Scientist: The target is protease synthase and sporulation negative regulatory protein PAI 1, from Bacteroidota.

Target sequence: MAELCHDESEFYFAVLENNVIGYLKINTGQAQTENQSLQALEIERIYVLQEFHGRKVGQLLFEKALALAQKKAVSFIWLGVWEKNSRAINFYRKNGFVAFDKHIFQLGDDKQIDIMMKKTIQLQHG

Starting nanobody, numbered sequentially along the chain: QVQLQESGGGLVQAGGSLRLSCAASGILFSDANVAWYRQTPGKQRERIAIIIGTFPPVYVDSVKGRFTISRDDAKNTMYLQMNSLIPEDTAVYYCNLQQIPGHRGLDFWGRGTQVTVSS

Computed backbone of the complex, before any changes:
Amino acid sequence: MAELCHDESEFYFAVLENNVIGYLKINTGQAQTENQSLQALEIERIYVLQEFHGRKVGQLLFEKALALAQKKAVSFIWLGVWEKNSRAINFYRKNGFVAFDKHIFQLGDDKQIDIMMKKTIQLQHG
Amino acid sequence: QVQLQESGGGLVQAGGSLRLSCAASGILFSDANVAWYRQTPGKQRERIAIIIGTFPPVYVDSVKGRFTISRDDAKNTMYLQMNSLIPEDTAVYYCNLQQIPGHRGLDFWGRGTQVTVSS
């Protein structure tokens, strides 16, 4: 039976002993939260429960996003990250992301700057 | 300014029930994780229940089957229904809002509400 859903906004879970401990949310096509290329994949969120930090769960979820980007043949992955979230910025830099823009995000009365980051995807051969 | 305010704490006899509420202002619950923590004196805060995004709640073993976390995004409020209370549930209870849209890495905390369960 073929999968009947085509979803441009997708969730993927990390599960331990039947409990969700983290998740990945990605957007493609028209589901992307900002006006980017249709040949791009947005990582909207990687979330990991605090007691599982330092156990490579975030890296596993990112590697899922990378595999999906390759399967979907996108040209790049992009995301926005709060400029003061140095842990996340360092995580993405280690994974080959580079900053390319800054956007303002309004959080209540607070104007925050997001660093827009992207990683170019090389197509798999064979 | 983001504020979270708990209510509904108090003194209750063992076996009784309480319903805690946590109202938010200055931020919407949409796309956030909502959680309840509790703390006894001299110990670290312990997360006892969380709703991750739109997924089913996760509980620590000590409260499973007795406590229920829920959220009402229209009222910008989350709840903790606590049934079959025992003296070991005595603590200050805090609501917590995590993971605002985008990669923020921010937590917001309420001021806490005392729950005391007498034997």

Colleague: The structures and effects here all come from a prediction model, with no binding measured.

Scientist: Suppose the binder carries V58R. V58, in CDR2, rests against the target's N19. Would it become a poorer binder?

Colleague: No, it is predicted to be about as good as before. R58 still lies against N19 and finds no charged partner, which may be why it adds little. The starting design remains the template, the best so far.

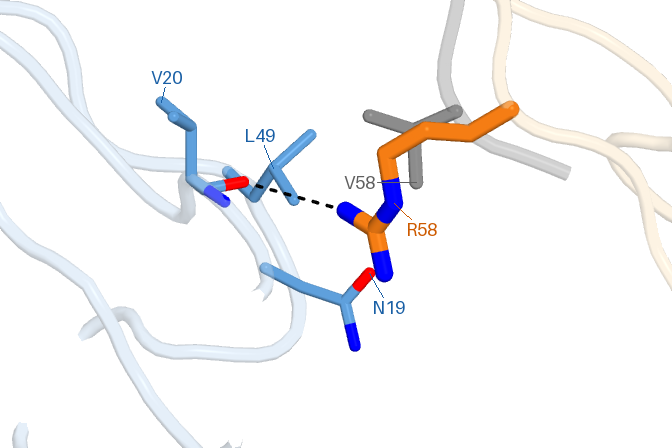
V58R near the target's N19, V20 and L49, with the old side chain gray, the new one orange and target residues blue. These views use one predicted model apiece and draw its polar contacts as dashes; some don't hold up in repeat predictions, and the text doesn't count them.

Scientist: What would you expect from P101R with H103Q, in CDR3? P101 grazes the target's R45 and F105. H103 contacts the target's I43, V81 and Y92, and hydrogen-bonds with G80, W82, N85 and Y92.

Colleague: Expect stronger binding, probably, so both edits enter the template. The pose shifts. R101 packs against the target's F105, hydrogen-bonds to Q112 and forms a salt bridge with D114, while Q103 keeps only Y92. Arginine plausibly suits this aromatic and acidic patch, though the pair doesn't separate the edits' effects.

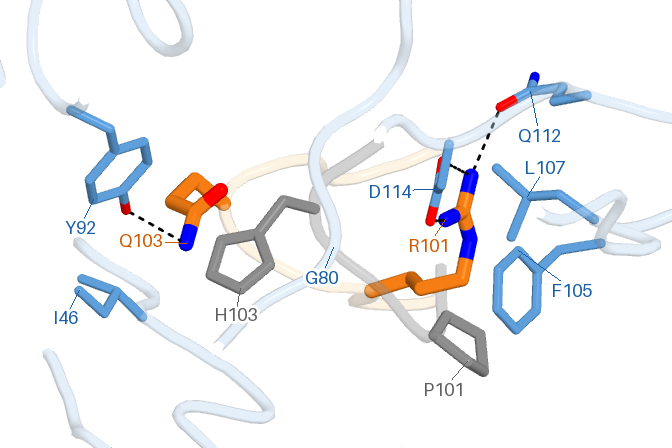
P101R and H103Q with the target's Y92, F105, Q112 and D114.

Scientist: Characterise I52T, Q98H and L106V together. I52, in CDR2, sits against the target's V20, Y23, Y47 and L49. In CDR3, Q98 hydrogen-bonds to the target's Y47, and L106 touches L107.

Colleague: Severely impaired binding is predicted, and the template stays. The model cannot place this variant reliably, so there are no new contacts to read. Shrinking the hydrophobic side chains may loosen the packing, but any of the edits could be responsible.

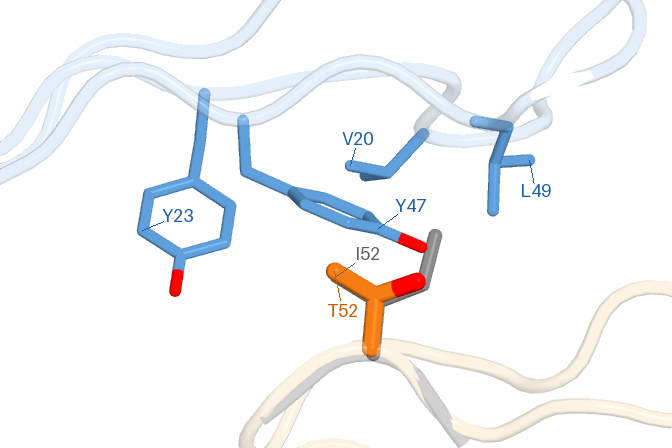
I52T with the target's V20, Y23, Y47 and L49.

Scientist: Tag D31L, N33I and R101M as better, worse or a tie. In CDR1, D31 pairs with the target's R45 while lying near the like-charged E44, and N33 hydrogen-bonds to Y47. The binder's R101 engages F105, Q112 and D114.

Colleague: Much worse in the prediction, so none is kept. No dependable pose emerges. These nonpolar replacements cannot make the old salt bridges or side-chain hydrogen bonds, a likely cause, though I can't say which loss matters most.

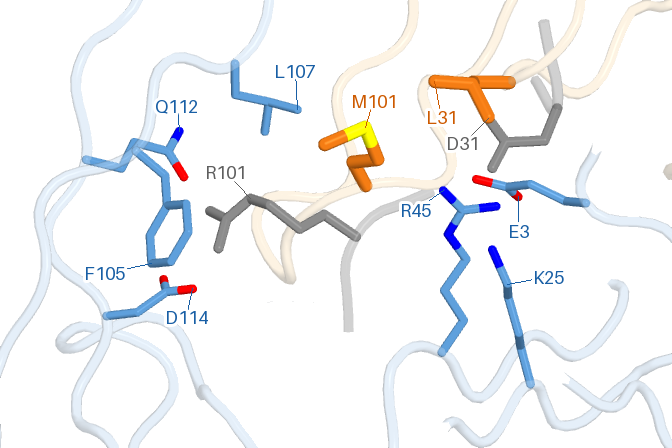
D31L and R101M, overlaid on the template's pose, near the target's K25, R45, F105 and D114.

Scientist: D31G removes the acid that pairs with the target's R45, and F55L changes a CDR2 ring lying against the target's F11 and F13. Together they would impair recognition. True?

Colleague: True, predicted recognition is badly impaired, and the template is unchanged. The binding position is again uncertain. Giving up a charge pair and aromatic packing at once may be too much, but neither edit is isolated.

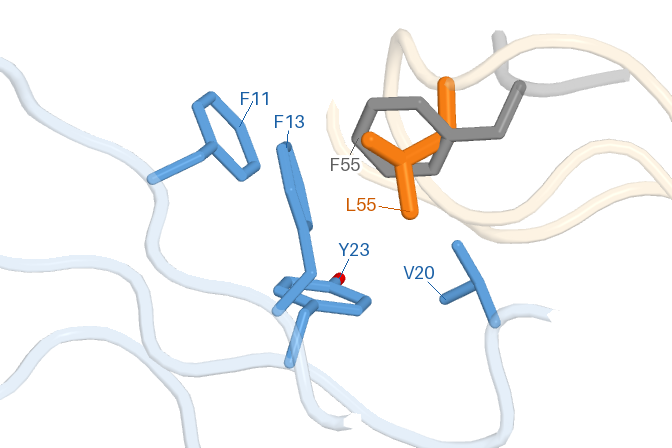
F55L with the target's F11, F13, V20 and Y23.

Scientist: Is the I100F variant tighter or looser than the template? I100, in CDR3, lies against the target's R45 and Y47, and its backbone hydrogen-bonds to R45.

Colleague: Tighter, as modelled, and it becomes the template. F100 has the same neighbours, and a ring may suit the flat faces of arginine and tyrosine. The loop also resettles. The binder's G102 trades backbone hydrogen bonds with the target's E44 and I46 for one to R45, while Q103 gives up its bond to Y92 and pairs with E44's backbone. The binder's D31 gains a salt bridge to K25, so the benefit may be partly indirect.

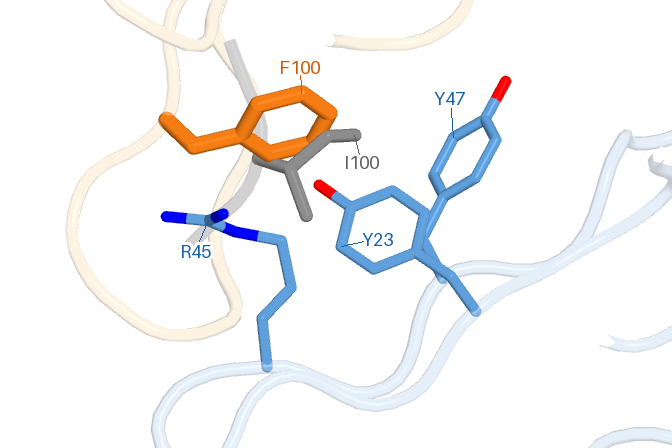
I100F with the target's Y23, R45 and Y47.

Scientist: Suppose G102S is present, at the glycine whose backbone now bonds to the target's R45. Would the binder be poorer?

Colleague: Yes, far poorer by prediction, so glycine stays. S102 hydrogen-bonds to the target's D114 instead, and the binder's Q103 loses its backbone pairing with E44. Glycine's small size and backbone freedom probably help the loop lie along this target strand.

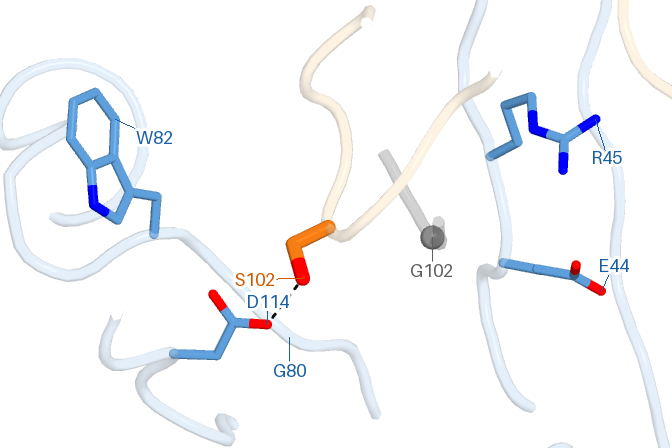
G102S with the target's E44, R45, W82 and D114.

Scientist: What would you expect from R101P, which restores the original proline? R101 currently packs against the target's F105 and pairs with D114.

Colleague: Expect much weaker binding, likely, so arginine is retained. P101 still touches F105 but cannot form the salt bridge. The binder's G102 and Q103 lose their backbone bonds to R45 and E44, and bond with W82, N85 and Y92 instead. Arginine thus matters in this template, perhaps through both its charge and the loop shape it allows.

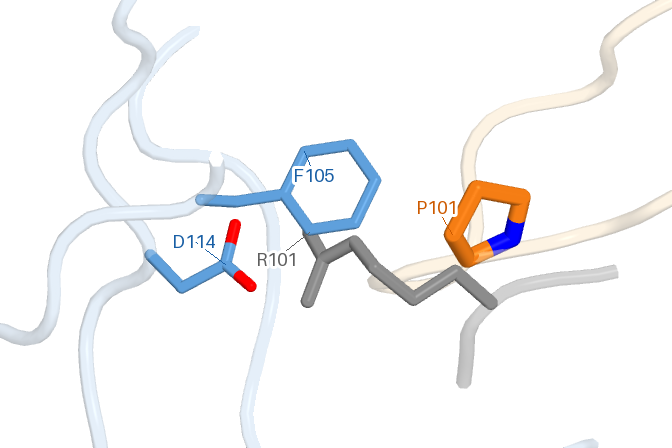
R101P with the target's F105 and D114.

Scientist: Characterise I52F with R104H. I52 contacts the target's V20, Y23, Y47 and L49. R104, in CDR3, lies against the target's W82, hydrogen-bonds to Q112 and forms a salt bridge with D114.

Colleague: Impaired binding is predicted, and both edits are dropped. F52 reaches no new partners, and H104 keeps only W82. The binder's N33 also loses its hydrogen bond to Y47, though Q98 gains one. A shorter, mostly neutral histidine could explain the decline, as could crowding by phenylalanine.

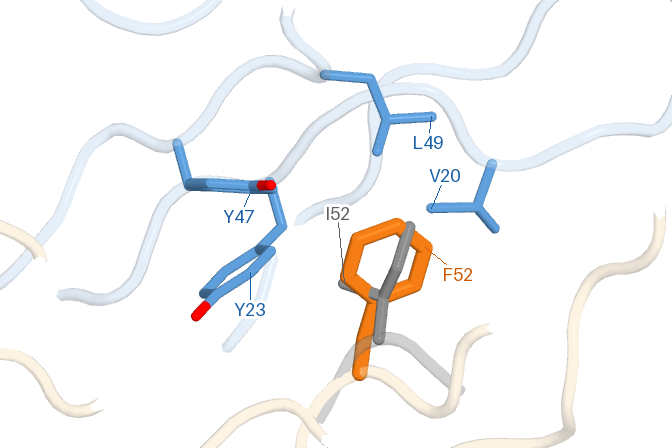
I52F with the target's V20, Y23, Y47 and L49.

Scientist: Better, worse or a tie for G53L with F55S, in CDR2? G53 has no consistent contact, and F55 rests on the target's F11 and F13.

Colleague: Better, according to the model, and this is the new template. L53 packs against the target's F11, F13 and Y23, while S55 touches V20. Leucine seems to take over the aromatic patch and extend the coverage. So a ring at 55 is dispensable, at least with L53 present.

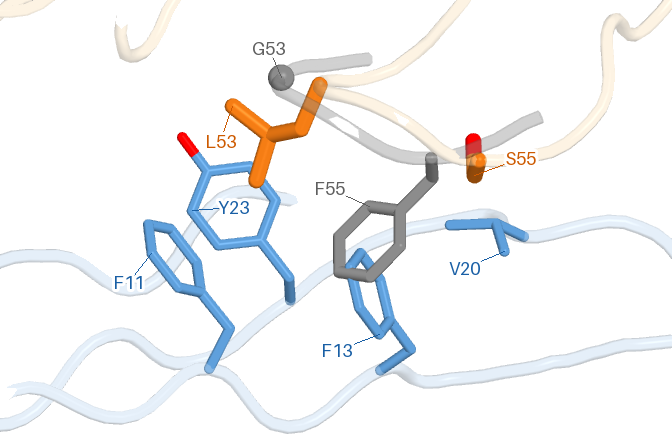
G53L and F55S with the target's F11, F13, V20 and Y23.

Scientist: P56Y replaces a CDR2 proline that makes no lasting contact with the target. It would impair recognition. True?

Colleague: Not true; predicted recognition improves, and Y56 joins the template. It lies against the target's F13 and V20. The binder's I50 and V58 now reach L49, while S55 leaves V20 and V58 leaves N19. The broad ring probably buries more of this hydrophobic surface, and removing proline may help the loop settle.

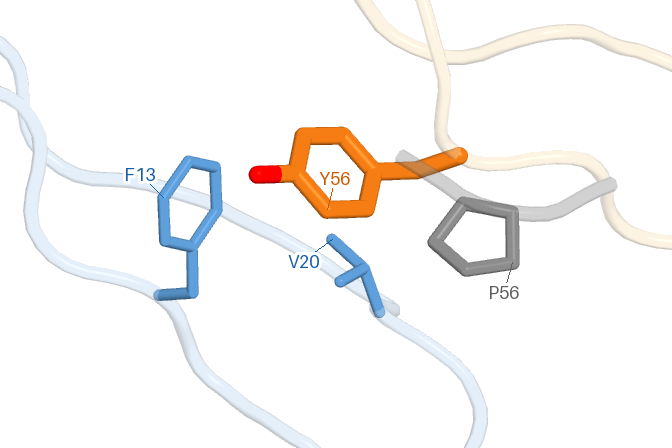
P56Y with the target's F13 and V20.

Scientist: Is L28I tighter or looser than the template? L28, in CDR1, has no regular partner on the target.

Colleague: Neither; computed affinity roughly matches, and L28 stays. I28 finds no steady partner either, so a small effect is understandable for such similar side chains.

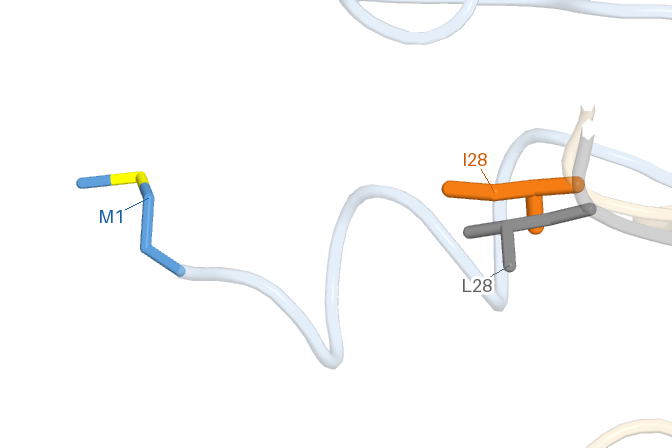
L28I with the target's M1.

Scientist: Suppose F100I puts isoleucine back where the ring lies against the target's R45 and Y47. Would the binder be poorer?

Colleague: No, it is predicted to be about as good, and the template keeps F100. I100 packs against the same residues and bonds to R45 through its backbone, while the binder's G102 returns to pairing with E44 and I46. Apparently either loop arrangement now serves. The ring's earlier advantage seems to depend on the surrounding design, whose CDR2 has since changed.

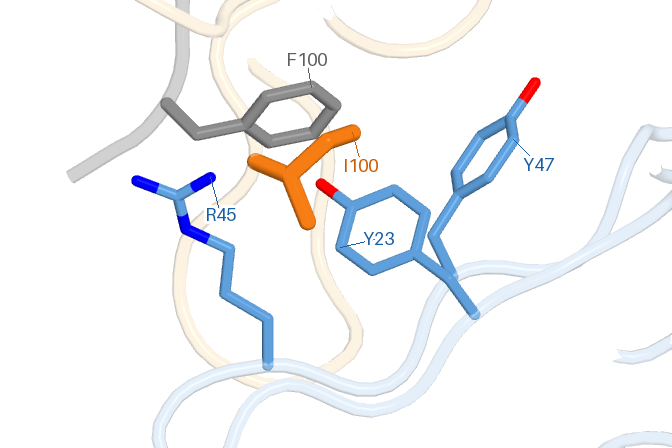
F100I with the target's Y23, R45 and Y47.

Scientist: What would you expect from F100P, at that same contact with the target's R45 and Y47?

Colleague: Expect weaker binding, likely, so it isn't adopted. P100 touches R45 but not Y47. The binder's G102 and Q103 lose their backbone bonds to R45 and E44, although Q103 finds the backbone of I43. Unlike isoleucine or phenylalanine, proline may be too short and too restrictive here.

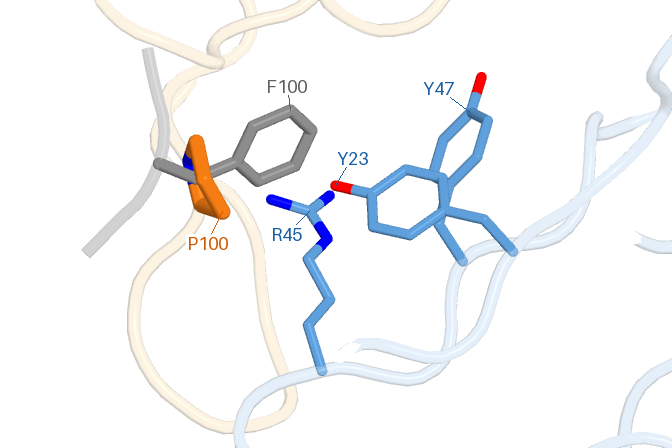
F100P with the target's Y23, R45 and Y47.

Scientist: Characterise F29G, D31E and N33H, all in CDR1. F29 makes no stable contact, D31 forms salt bridges with the target's K25 and R45, and N33 hydrogen-bonds to the target's Y47.

Colleague: Improved binding is predicted, and all three go into the template. E31 keeps the salt bridges and adds packing against F11 and K25, despite lying near the negative E44. H33 hydrogen-bonds to Y23 and packs against Y23 and Y47. G29 has no steady contact. Longer reach with polarity preserved is a plausible reason, but the credit belongs to the set.

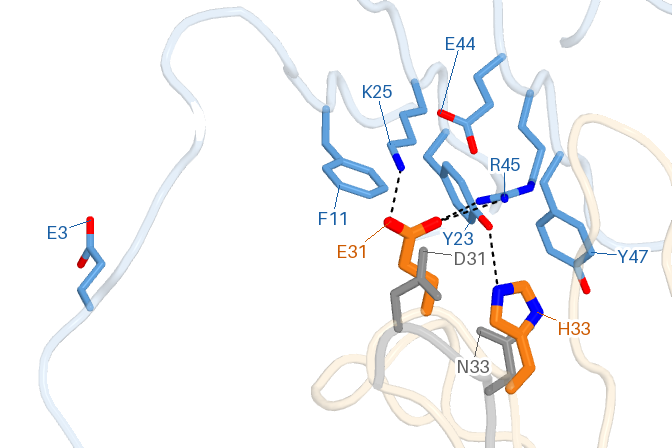
D31E and N33H with the target's F11, Y23, K25, R45 and Y47.

Scientist: Tag L53I with G102S as better, worse or a tie. L53 sits against the target's F11, F13 and Y23, and G102's backbone bonds to R45.

Colleague: Worse, as computed, and the template holds. I53 keeps the same partners, and this time S102 preserves the bond to R45, so the contacts don't explain the decline. Serine is a suspect given its earlier result, but isoleucine's different branching could contribute.

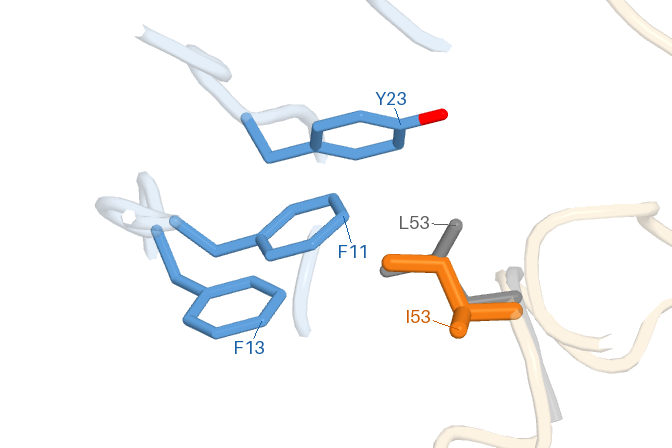
L53I with the target's F11, F13 and Y23.

Scientist: L53A shortens the side chain against the target's F11, F13 and Y23, and F100Y adds a hydroxyl to the ring against R45 and Y47. Together they would impair recognition. True?

Colleague: True, predicted recognition is impaired, and neither is kept. A53 only brushes F11, whereas Y100 retains its neighbours. The binder's R104 gains contacts with F105, Q112 and D114, evidently without compensating. Lost packing at 53 is the likelier cause, though it isn't isolated.

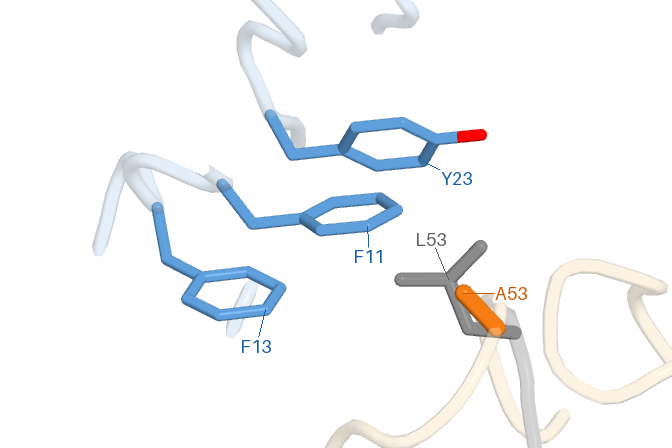
L53A with the target's F11, F13 and Y23.

Scientist: Which design is best overall?

Colleague: The one carrying F29G, D31E, N33H, G53L, F55S, P56Y, I100F, P101R and H103Q. It is predicted to bind far better than the start, with a confidently modelled interface.

Final sequence: QVQLQESGGGLVQAGGSLRLSCAASGILGSEAHVAWYRQTPGKQRERIAIIILTSYPVYVDSVKGRFTISRDDAKNTMYLQMNSLIPEDTAVYYCNLQQFRGQRGLDFWGRGTQVTVSS

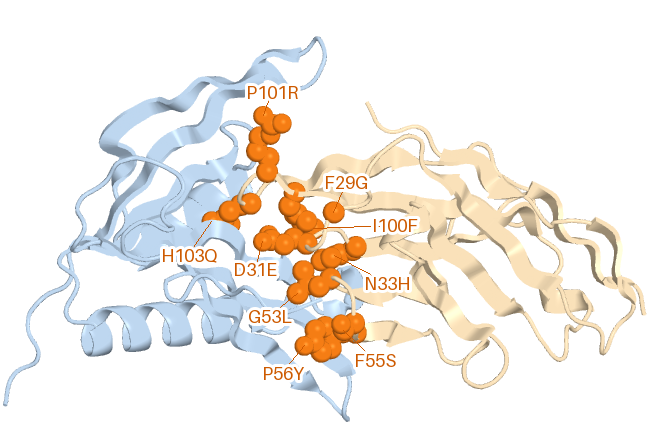
The final complex, with the target pale blue, the binder pale orange and side chains that differ from the start as orange spheres.

Scientist: What does this target want from a binder?

Colleague: The predictions favor hydrophobic coverage of the target's F11, F13, V20, Y23, Y47 and L49. CDR2 supplies it through aliphatic I52 and L53 and aromatic Y56, supported by I50 and V58. In CDR1, they favor an acid at 31 facing the target's K25 and R45, and a polar ring at 33 against Y23 and Y47. The binder's framework R47 keeps a salt bridge with the target's E51.

In CDR3, they favor phenylalanine or isoleucine at 100 and glycine at 102, with the loop's backbone bonded to the target's E44 and R45. Arginine suits 101, against the target's F105, although its salt bridge to D114 is absent from the final model. The binder's R104 engages W82, L107 and Q112, and L106 also rests on L107.

They argue against proline at 100 or 101 and serine at 102. Less firmly, because those edits come in groups, they also disfavor shrinking 52 or 53, replacing R104 with histidine, and making 31 and 33 nonpolar.